The target is a fibronectin type-III domain-containing protein from Streptomyces.

Target sequence: MGSGVRTLRIAAVSAGLALTLGATAAPATAHTQRSTATTPARTAAAPAPTGLAYTYDAAGQTVTVTWNPQDPADTLTRNYRPGLCGPTPQDPCFIAPHVILGTSYSFKKAPGTAPAYIKIYAETATHTLTGSQTLTVTV

Starting antibody Fv, with its heavy (HC) and light (LC) chains each numbered sequentially: VH: QVQLQQWGAGLLKPSETLSLTCAVYGGSVSGQFSSWIRQPPGKGLEWIGEIYDSIGTAYNPSLKSRVTMSVDTSKNQFSLKVSSVTAADTAVYFCARRNFDNFGMDVWGKGTTVTVSS VL: QSVLTQPPSASGTPGQRVSISCSGSSSNIGAWPVWWYQQLPGTAPKLLIFDNNQRPSGVPDRFSGSKSGTSASLAISGLRSEDEADYYCAAFDSDRIGIVFGTGTKVTVL

Backbone model:
């Protein structure tokens, strides 16, 4: 079936929007004073999605990618986006036209075709994107 | 509200490098999808590619070996280079921004005519 | 070579309905949303339809889109002289990892 690609999806609450943005993570080596003070909250990045896996429904020729739920401590992730990378897993990715409000994403793939290389990007309210490791999909 | 202004050399010789720049007004080039599209005389639209900060790029496979896109956040601009041009690269070149909500290219520059001499 | 095929032309008289087809494949229209663009003579394209059948603000409701399987269609009802333009479908294509445009349809108002 077509992907749920609407930006008009109801703004689903994927997690609380607590505004305790990634405060300081100053290195603890106390004898260095000035590695860094933490940048103000407007620059905080969401954590990368983890635990990517996939399943394949041969009858529907449908790959379903899943990843771990948003950590309750993650106050920054608003939604996810899929990235399609290639022709190698190290190549940059095209961010596909799809906003994902859950932790699952499905697409069609015929068996025996070249591997698909997928990243999932966590997106903040300011459109900062943080990509997962690349998942290789072979069916 | 967001507007794009584009410029670059309009007449090139074969083997030269096409270089076009697109400036963003009323918005930021950072965190945005920056796209280039061309249209040869009397022909259809051809997507050249797209860049999103340093995270995502994609280029039309037929052009990928010759195309580079970049973003200059300090000038609020993004750029296209096409190396080793031939007469087949003669076209109007458009910059555009792809929208986060509808994923369509809803803001376009006015186009730059590029002619590659024979 | 285009992966999305449109008829090269379509025509109608004022007040008529004109439909433009866009034929793709499972890697593009079959899996991904369709956009339509209107290009008036001498101008940049303008987004006309997104997400198969949605109109941006300011686009009249006489423009409508639909999608079935691997094909899409744009319909213009109540055709007007100002609708004389080139029309392009577009979609993401997962095999090319990028946007593909249709071959374009010139609409003439007779």
């Amino acid at each position: 079936m077509g992907s749920g690609v609407r930006t008009l999806r109801i703004a689903a609450v994927s997690a609380g929007l607590a505004l305790t943005l990634g405060a300081t993570a100053a290195p603890a080596t106390a004898h260095t004073q000035r590695s860094t003070a933490t940048t103000p909250a407007r620059t905080a990045a969401a954590p990368a999605p983890t635990g990517l896996a996939y399943t394949y429904d041969a009858a529907g020729q449908t790959v379903t990618v899943t990843w771990n739920p948003q950590d309750p401590a993650d106050t920054l992730t608003r939604n996810y986006r899929p990235g399609l990378c290639g022709p190698t897993p190290q190549d940059p990715c095209f961010i596909a036209p799809h906003v994902i409000l859950g932790t699952s994403y499905s697409f069609k793939k015929a068996p025996g075709t070249a591997p698909a290389y997928i990243k999932i990007y966590a997106e903040t309210a300011t459109h900062t994107l943080t990509g997962s490791q690349t998942l290789t999909v072979t069916v | 509200q967001v507007q794009l202004q584009q410029w670059g050399a309009g007449l090139l010789k074969p083997s030269e490098t096409l270089s076009l720049t697109c400036a963003v007004y009323g918005g930021s080039v950072s965190g945005q999808f920056s796209s280039w599209i061309r249209q040869p005389p009397g022909k259809g639209l051809e997507w050249i590619g797209e860049i999103y900060d340093s995270i995502g790029t994609a280029y039309n496979p037929s052009l990928k070996s010759r195309v580079t896109m970049s973003v200059d956040t300090s000038k609020n601009q993004f750029s296209l280079k096409v190396s080793s041009v031939t007469a087949a690269d003669t076209a109007v070149y458009f910059c555009a921004r792809r929208n986060f909500d509808n994923f369509g290219m809803d803001v376009w520059g006015k186009g730059t005519t590029v002619t590659v001499s024979s | 070579q285009s992966v999305l095929t449109q008829p090269p032309s379509a025509s109608g008289t004022p007040g008529q309905r004109v439909s433009i087809s866009c034929s793709g494949s499972s890697s593009n229209i079959g899996a991904w949303p369709v956009w339509w663009y209107q290009q008036l003579p001498g101008t940049a394209p303008k987004l006309l339809i997104f997400d198969n059948n949605q109109r941006p603000s300011g686009v009249p409701d006489r423009f409508s889109g639909s999608k079935s399987g691997t094909s899409a269609s744009l319909a213009i009802s109540g055709l007007r002289s100002e609708d004389e333009a080139d029309y392009y479908c577009a979609a993401f294509d997962s095999d090319r990892i990028g946007i593909v445009f249709g071959t374009g349809t010139k609409v003439t108002v007779l």

All structures, and all judgments of whether a substitution helps binding, hurts it or leaves it alone, are computed rather than measured.

Should LC Phe92Trp be adopted, the target is predicted to be held more weakly. In CDR-L3, LC Phe92 rests against a hydrophobic patch formed by target Leu84, Phe94, Ala96 and Pro97. The mutant cannot be placed reliably on the target, which suggests that the larger indole does not fit there.

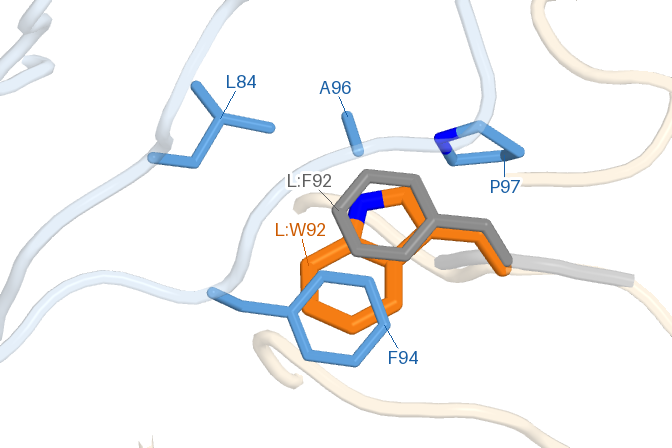
LC Phe92Trp overlaid on the parent pose beside target Leu84, Phe94, Ala96 and Pro97, with the old side chain gray, the new one orange and target residues blue. In every panel, a dashed line is a polar contact in that particular model; the text goes by what most predictions agree on, which may be fewer bonds.

If HC Gly56Trp is applied to the binder, predicted binding drops sharply. This CDR-H2 glycine only grazes target Cys93, and with tryptophan no dependable binding mode emerges. The loop may lie too close to the target to admit a large ring.

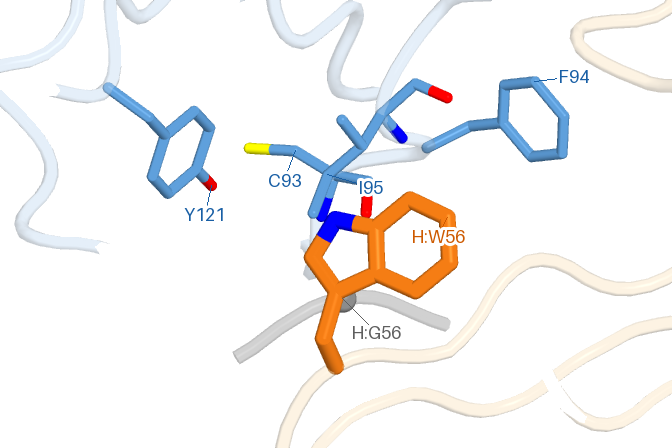
HC Gly56Trp overlaid on the parent pose, with target Cys93, Phe94, Ile95 and Tyr121.

HC Tyr52Gly with HC Phe100Leu: likely a far poorer binder than the parent sequence. In CDR-H2, HC Tyr52 lies against target Ile95 and Leu129 and hydrogen-bonds to the His127 backbone, while HC Phe100 in CDR-H3 leans on target Arg81 and His127. The mutant has no trustworthy pose. Losing the tyrosine's ring and hydroxyl is a plausible cause, but the two effects cannot be separated.

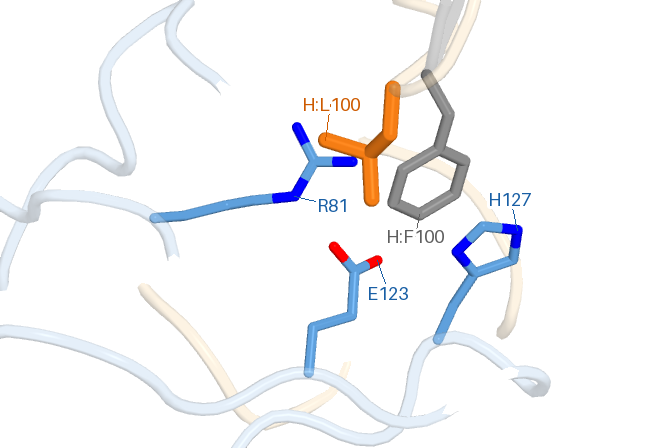
HC Phe100Leu overlaid on the parent pose, with target Arg81, Glu123 and His127.

If LC Ala31Glu is introduced, the computed verdict for binding is improvement. The CDR-L1 alanine makes no lasting contact, whereas glutamate brushes target Lys108. Attraction between opposite charges may help, though so light a contact is only a partial explanation. This mutant becomes the parent sequence.

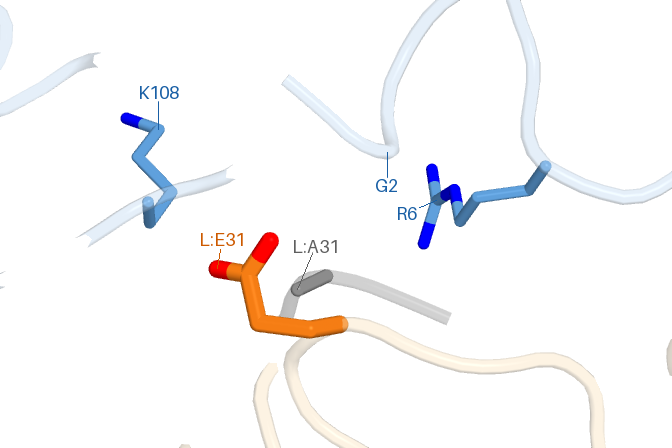
LC Ala31Glu with target Gly2, Arg6 and Lys108.

Should HC Ala58Trp be adopted, a weaker hold on the target is expected. The CDR-H2 alanine sits against target Phe94, and tryptophan reaches Pro92 and Cys93 as well. However, the binder shifts: framework HC Trp47 leaves target Phe94, and HC Tyr52 and HC Arg98 lose their hydrogen bonds to the target backbone. The added bulk seems to cost more than it gains.

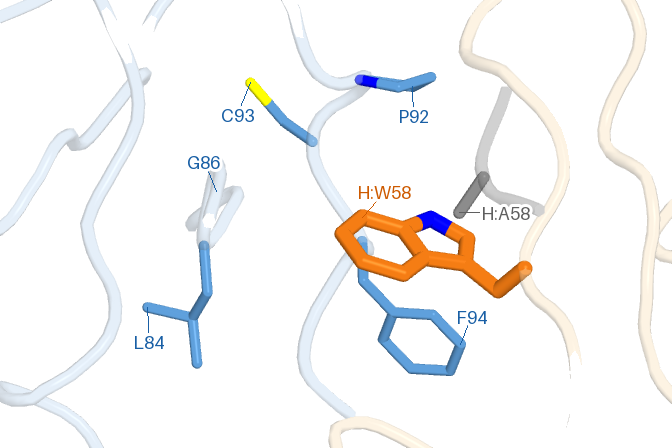
HC Ala58Trp with target Pro92, Cys93 and Phe94.

If HC Gly56Asn is applied, modelled binding stays about flat. Asparagine meets target Ile95 and Tyr121 and hydrogen-bonds to the latter. HC Phe33 and HC Tyr52 gain interactions with target Leu129, while LC Trp32 loses target Leu84. A modest polar side chain appears to fit without net benefit, and the parent sequence keeps glycine.

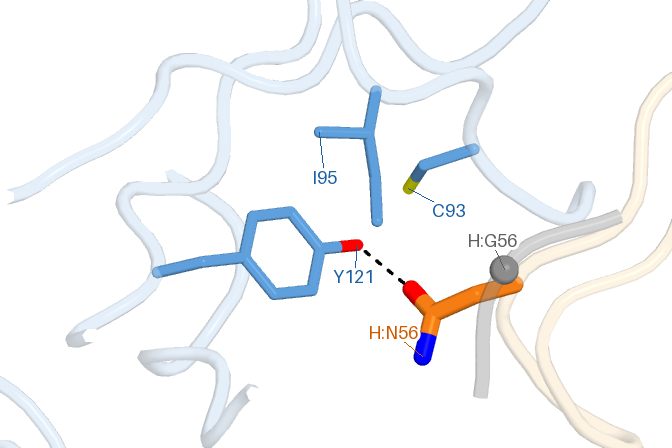
HC Gly56Asn with target Cys93, Ile95 and Tyr121.

LC Pro33Trp in the binder: predicted to bind less well than the parent sequence. The CDR-L1 proline only skims target Pro97. Tryptophan presses against it, but the pose moves, LC Trp35 and LC Phe92 lose that same residue, and HC Arg98 loses its hydrogen bond to target Ile95. New contacts from HC Ile55 to target Ile95 and from LC Trp32 to target His98 apparently do not compensate.

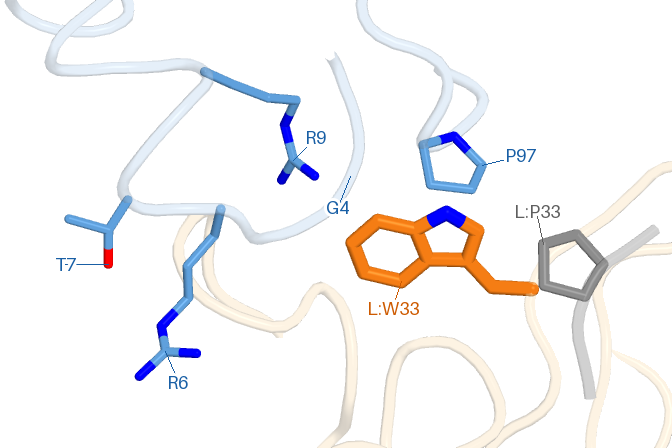
LC Pro33Trp with target Arg6, Thr7, Arg9 and Pro97.

If LC Asp51His is introduced, the predicted verdict is impairment. Neither residue at this CDR-L2 position touches the target consistently. A negative charge is removed and the binder repositions, but direct contacts do not explain the loss.

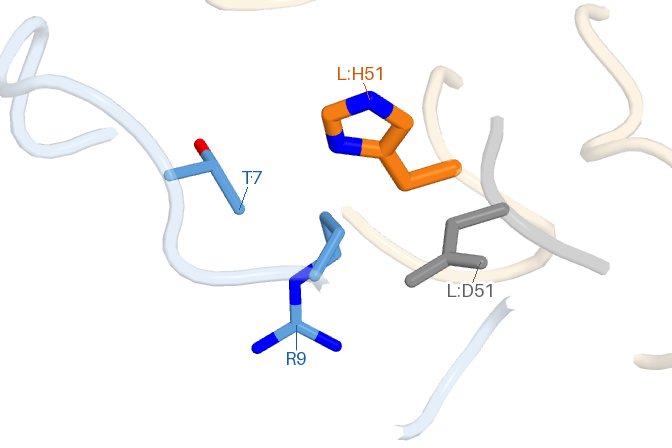
LC Asp51His with target Thr7 and Arg9.

Should LC Phe92Lys be adopted, the target is expected to be held far more weakly. A flexible, charged chain replaces the ring that covers target Leu84, Phe94, Ala96 and Pro97, and no credible complex results. Burying a charge against this nonpolar patch is probably too costly.

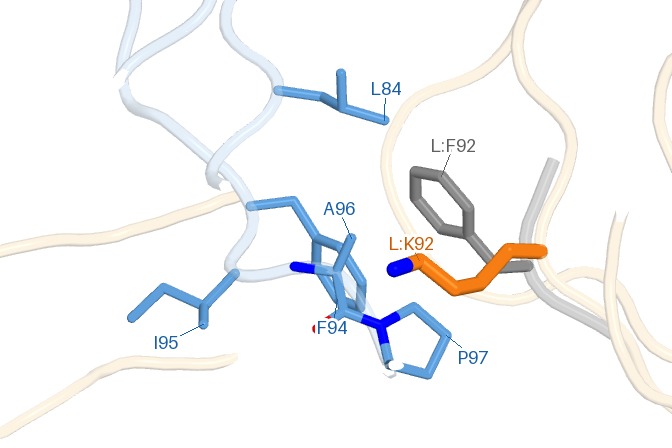
LC Phe92Lys overlaid on the parent pose, with target Leu84, Phe94, Ala96 and Pro97.

If HC Arg98Ile and HC Phe103Asn are applied together in CDR-H3, computed binding goes down. Arginine's hydrogen bond to the target Ile95 backbone disappears, and isoleucine offers no stable contact. Phenylalanine covers target Pro97, His98 and Val99; asparagine retains only Pro97, adding hydrogen bonds to its backbone and to target Arg81. As the pose shifts, LC Trp32 trades target Pro97 for His98, and LC Phe92 also loses Pro97. Either substitution could be responsible.

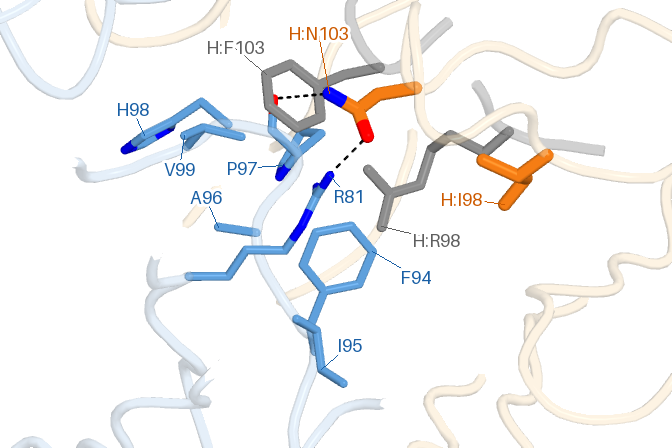
HC Arg98Ile and HC Phe103Asn with target Arg81, Ile95, Pro97, His98 and Val99.

LC Phe92Trp, now in the binder carrying LC Glu31: predicted to be far poorer than the parent sequence. Once again, phenylalanine's seat on the patch around target Phe94 gives way to an uncertain pose. Aromatic character alone seems insufficient, so size and shape probably matter too.

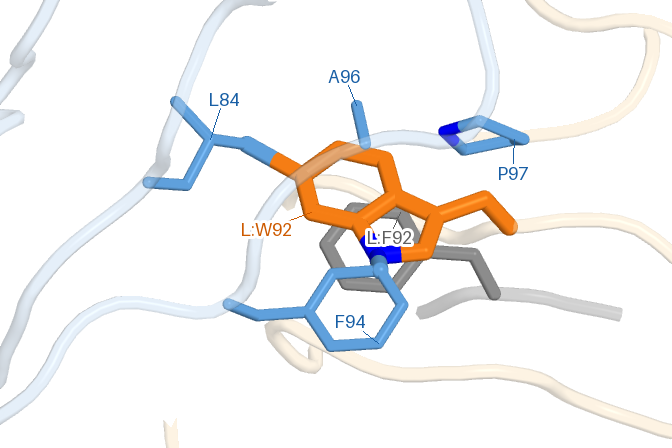
LC Phe92Trp with target Leu84, Phe94, Ala96 and Pro97.

If HC Gly56Phe is introduced, the modelled verdict is severe impairment. Glycine lightly touches target Cys93, whereas the mutant finds no convincing placement. Since tryptophan behaves alike and asparagine is tolerated, the likely problem is aromatic bulk.

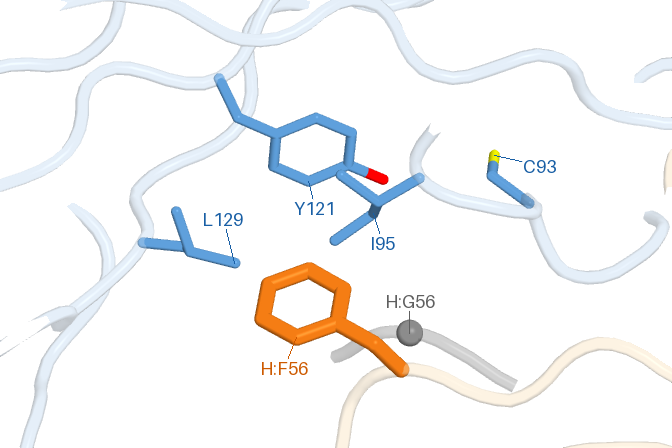
HC Gly56Phe with target Cys93, Ile95, Tyr121 and Leu129.

Should HC Phe100Arg be adopted, the target is predicted to be held more tightly. Phenylalanine lies against target Arg81 and His127. Arginine stays against His127, hydrogen-bonds to it and forms a salt bridge with target Glu123. These polar gains appear to outweigh both the nearby positive charge of target Arg81 and a lost contact between LC Trp32 and target Leu84. The substitution joins the parent sequence.

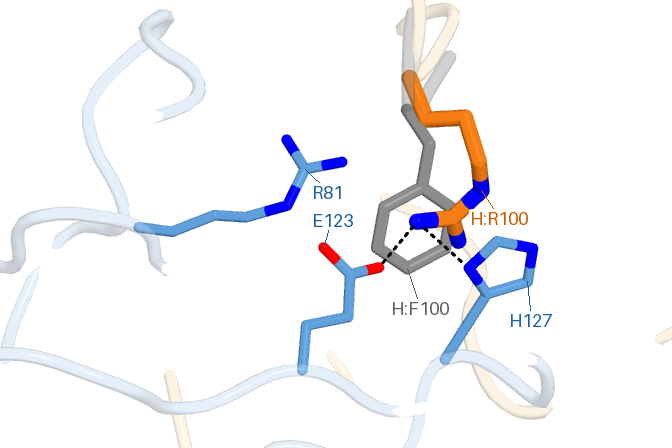
HC Phe100Arg with target Arg81, Glu123 and His127.

If LC Asp51Asn and LC Ser94Gly are applied, binding is expected to fall. LC position 51 again makes no persistent contact, and glycine in CDR-L3 gives up serine's faint touch on target Leu84. The pose moves, but these small contact changes identify no clear cause.

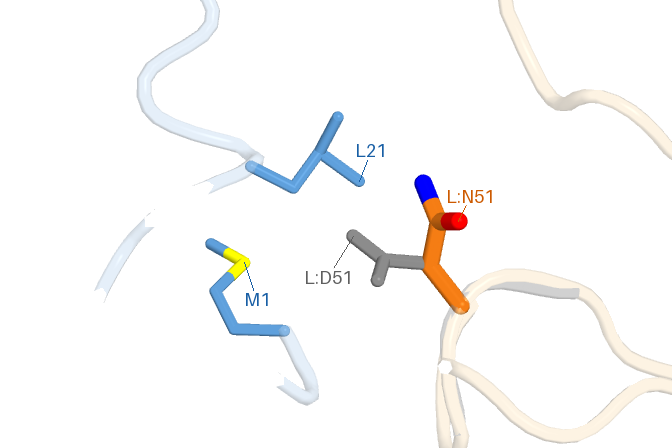
LC Asp51Asn, with the parent overlaid on the mutant pose, and target Met1 and Leu21.

HC Gly56Ser in the binder: predicted to bind better than the parent sequence. Where glycine just reaches target Cys93 and Ile95, serine hydrogen-bonds to the Cys93 backbone and nestles against Ile95. LC Ile97 gains target Cys85, although HC Thr57 loses its backbone hydrogen bond with target Cys93. Serine seems small enough to fill the gap without crowding it, and is carried forward.

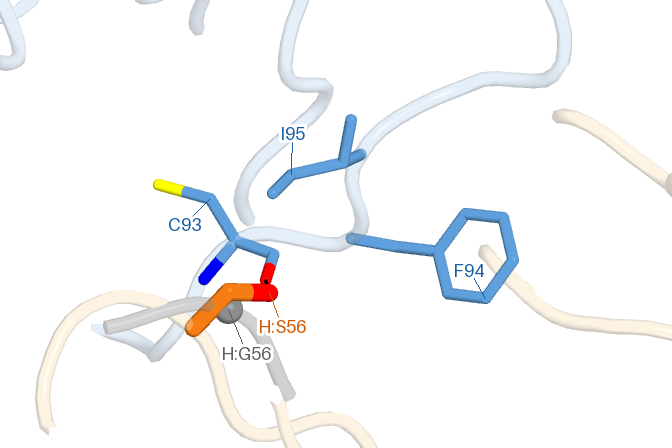
HC Gly56Ser with target Cys93, Phe94 and Ile95.

If HC Ile55Val and HC Thr57Tyr are introduced in CDR-H2, the computed verdict is improvement. The shorter valine keeps target Tyr121 but lets go of Leu129. Threonine hardly meets target Pro92 and Cys93, whereas tyrosine lies against Pro92 and the backbone hydrogen bond with Cys93 returns. Aromatic rings often pair well with proline, though neither substitution is tested alone. Both are kept.

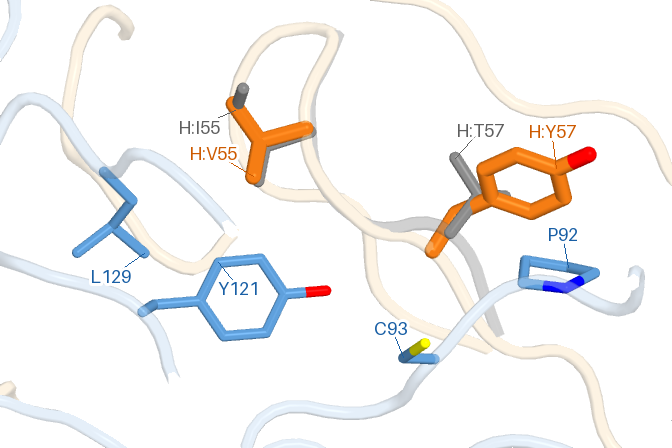
HC Ile55Val and HC Thr57Tyr with target Pro92, Cys93, Tyr121 and Leu129.

The best design overall combines LC Ala31Glu with HC Ile55Val, Gly56Ser, Thr57Tyr and Phe100Arg. It is predicted to bind far better than the starting antibody, and its interface is modelled with confidence.

Final sequence: VH: QVQLQQWGAGLLKPSETLSLTCAVYGGSVSGQFSSWIRQPPGKGLEWIGEIYDSVSYAYNPSLKSRVTMSVDTSKNQFSLKVSSVTAADTAVYFCARRNRDNFGMDVWGKGTTVTVSS VL: QSVLTQPPSASGTPGQRVSISCSGSSSNIGEWPVWWYQQLPGTAPKLLIFDNNQRPSGVPDRFSGSKSGTSASLAISGLRSEDEADYYCAAFDSDRIGIVFGTGTKVTVL

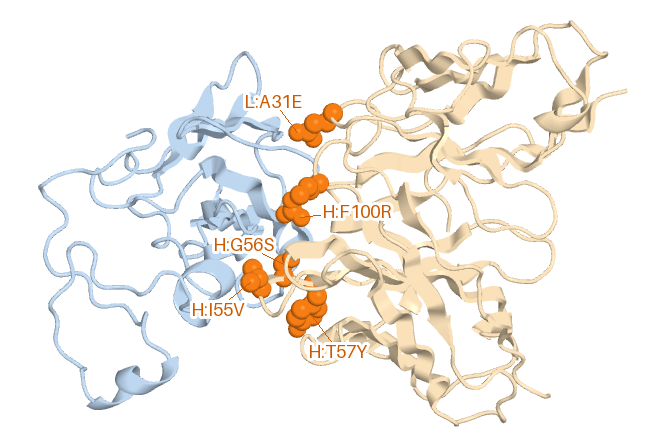
The whole final complex, with the target pale blue, the binder pale orange and the substituted side chains as orange spheres.

The predictions favor a binder that covers the target's largely hydrophobic stretch from Pro92 to Val99 while hydrogen-bonding to its backbone. HC Trp47, HC Ala58, LC Phe92 and LC Ile99 gather around target Phe94, and the rings of HC Phe103, LC Trp32 and LC Trp35 meet target Pro97. HC Tyr57, HC Arg98 and HC Tyr52 bond to the target backbone at Cys93, Ile95 and, outside that stretch, His127, respectively.

Among the side chains tried, the predictions prefer phenylalanine at LC 92, small residues at HC 56 (serine) and HC 58 (alanine), and valine with tyrosine at HC 55 and 57. They also reward complementary charges: arginine at HC 100 facing target Glu123, and glutamate at LC 31 near target Lys108. They disfavor aromatic rings at HC 56, tryptophan at HC 58 or LC 33, tryptophan or lysine at LC 92, and histidine in place of LC Asp51. On this target, extra bulk is expected to weaken binding when it displaces the contacts already in place.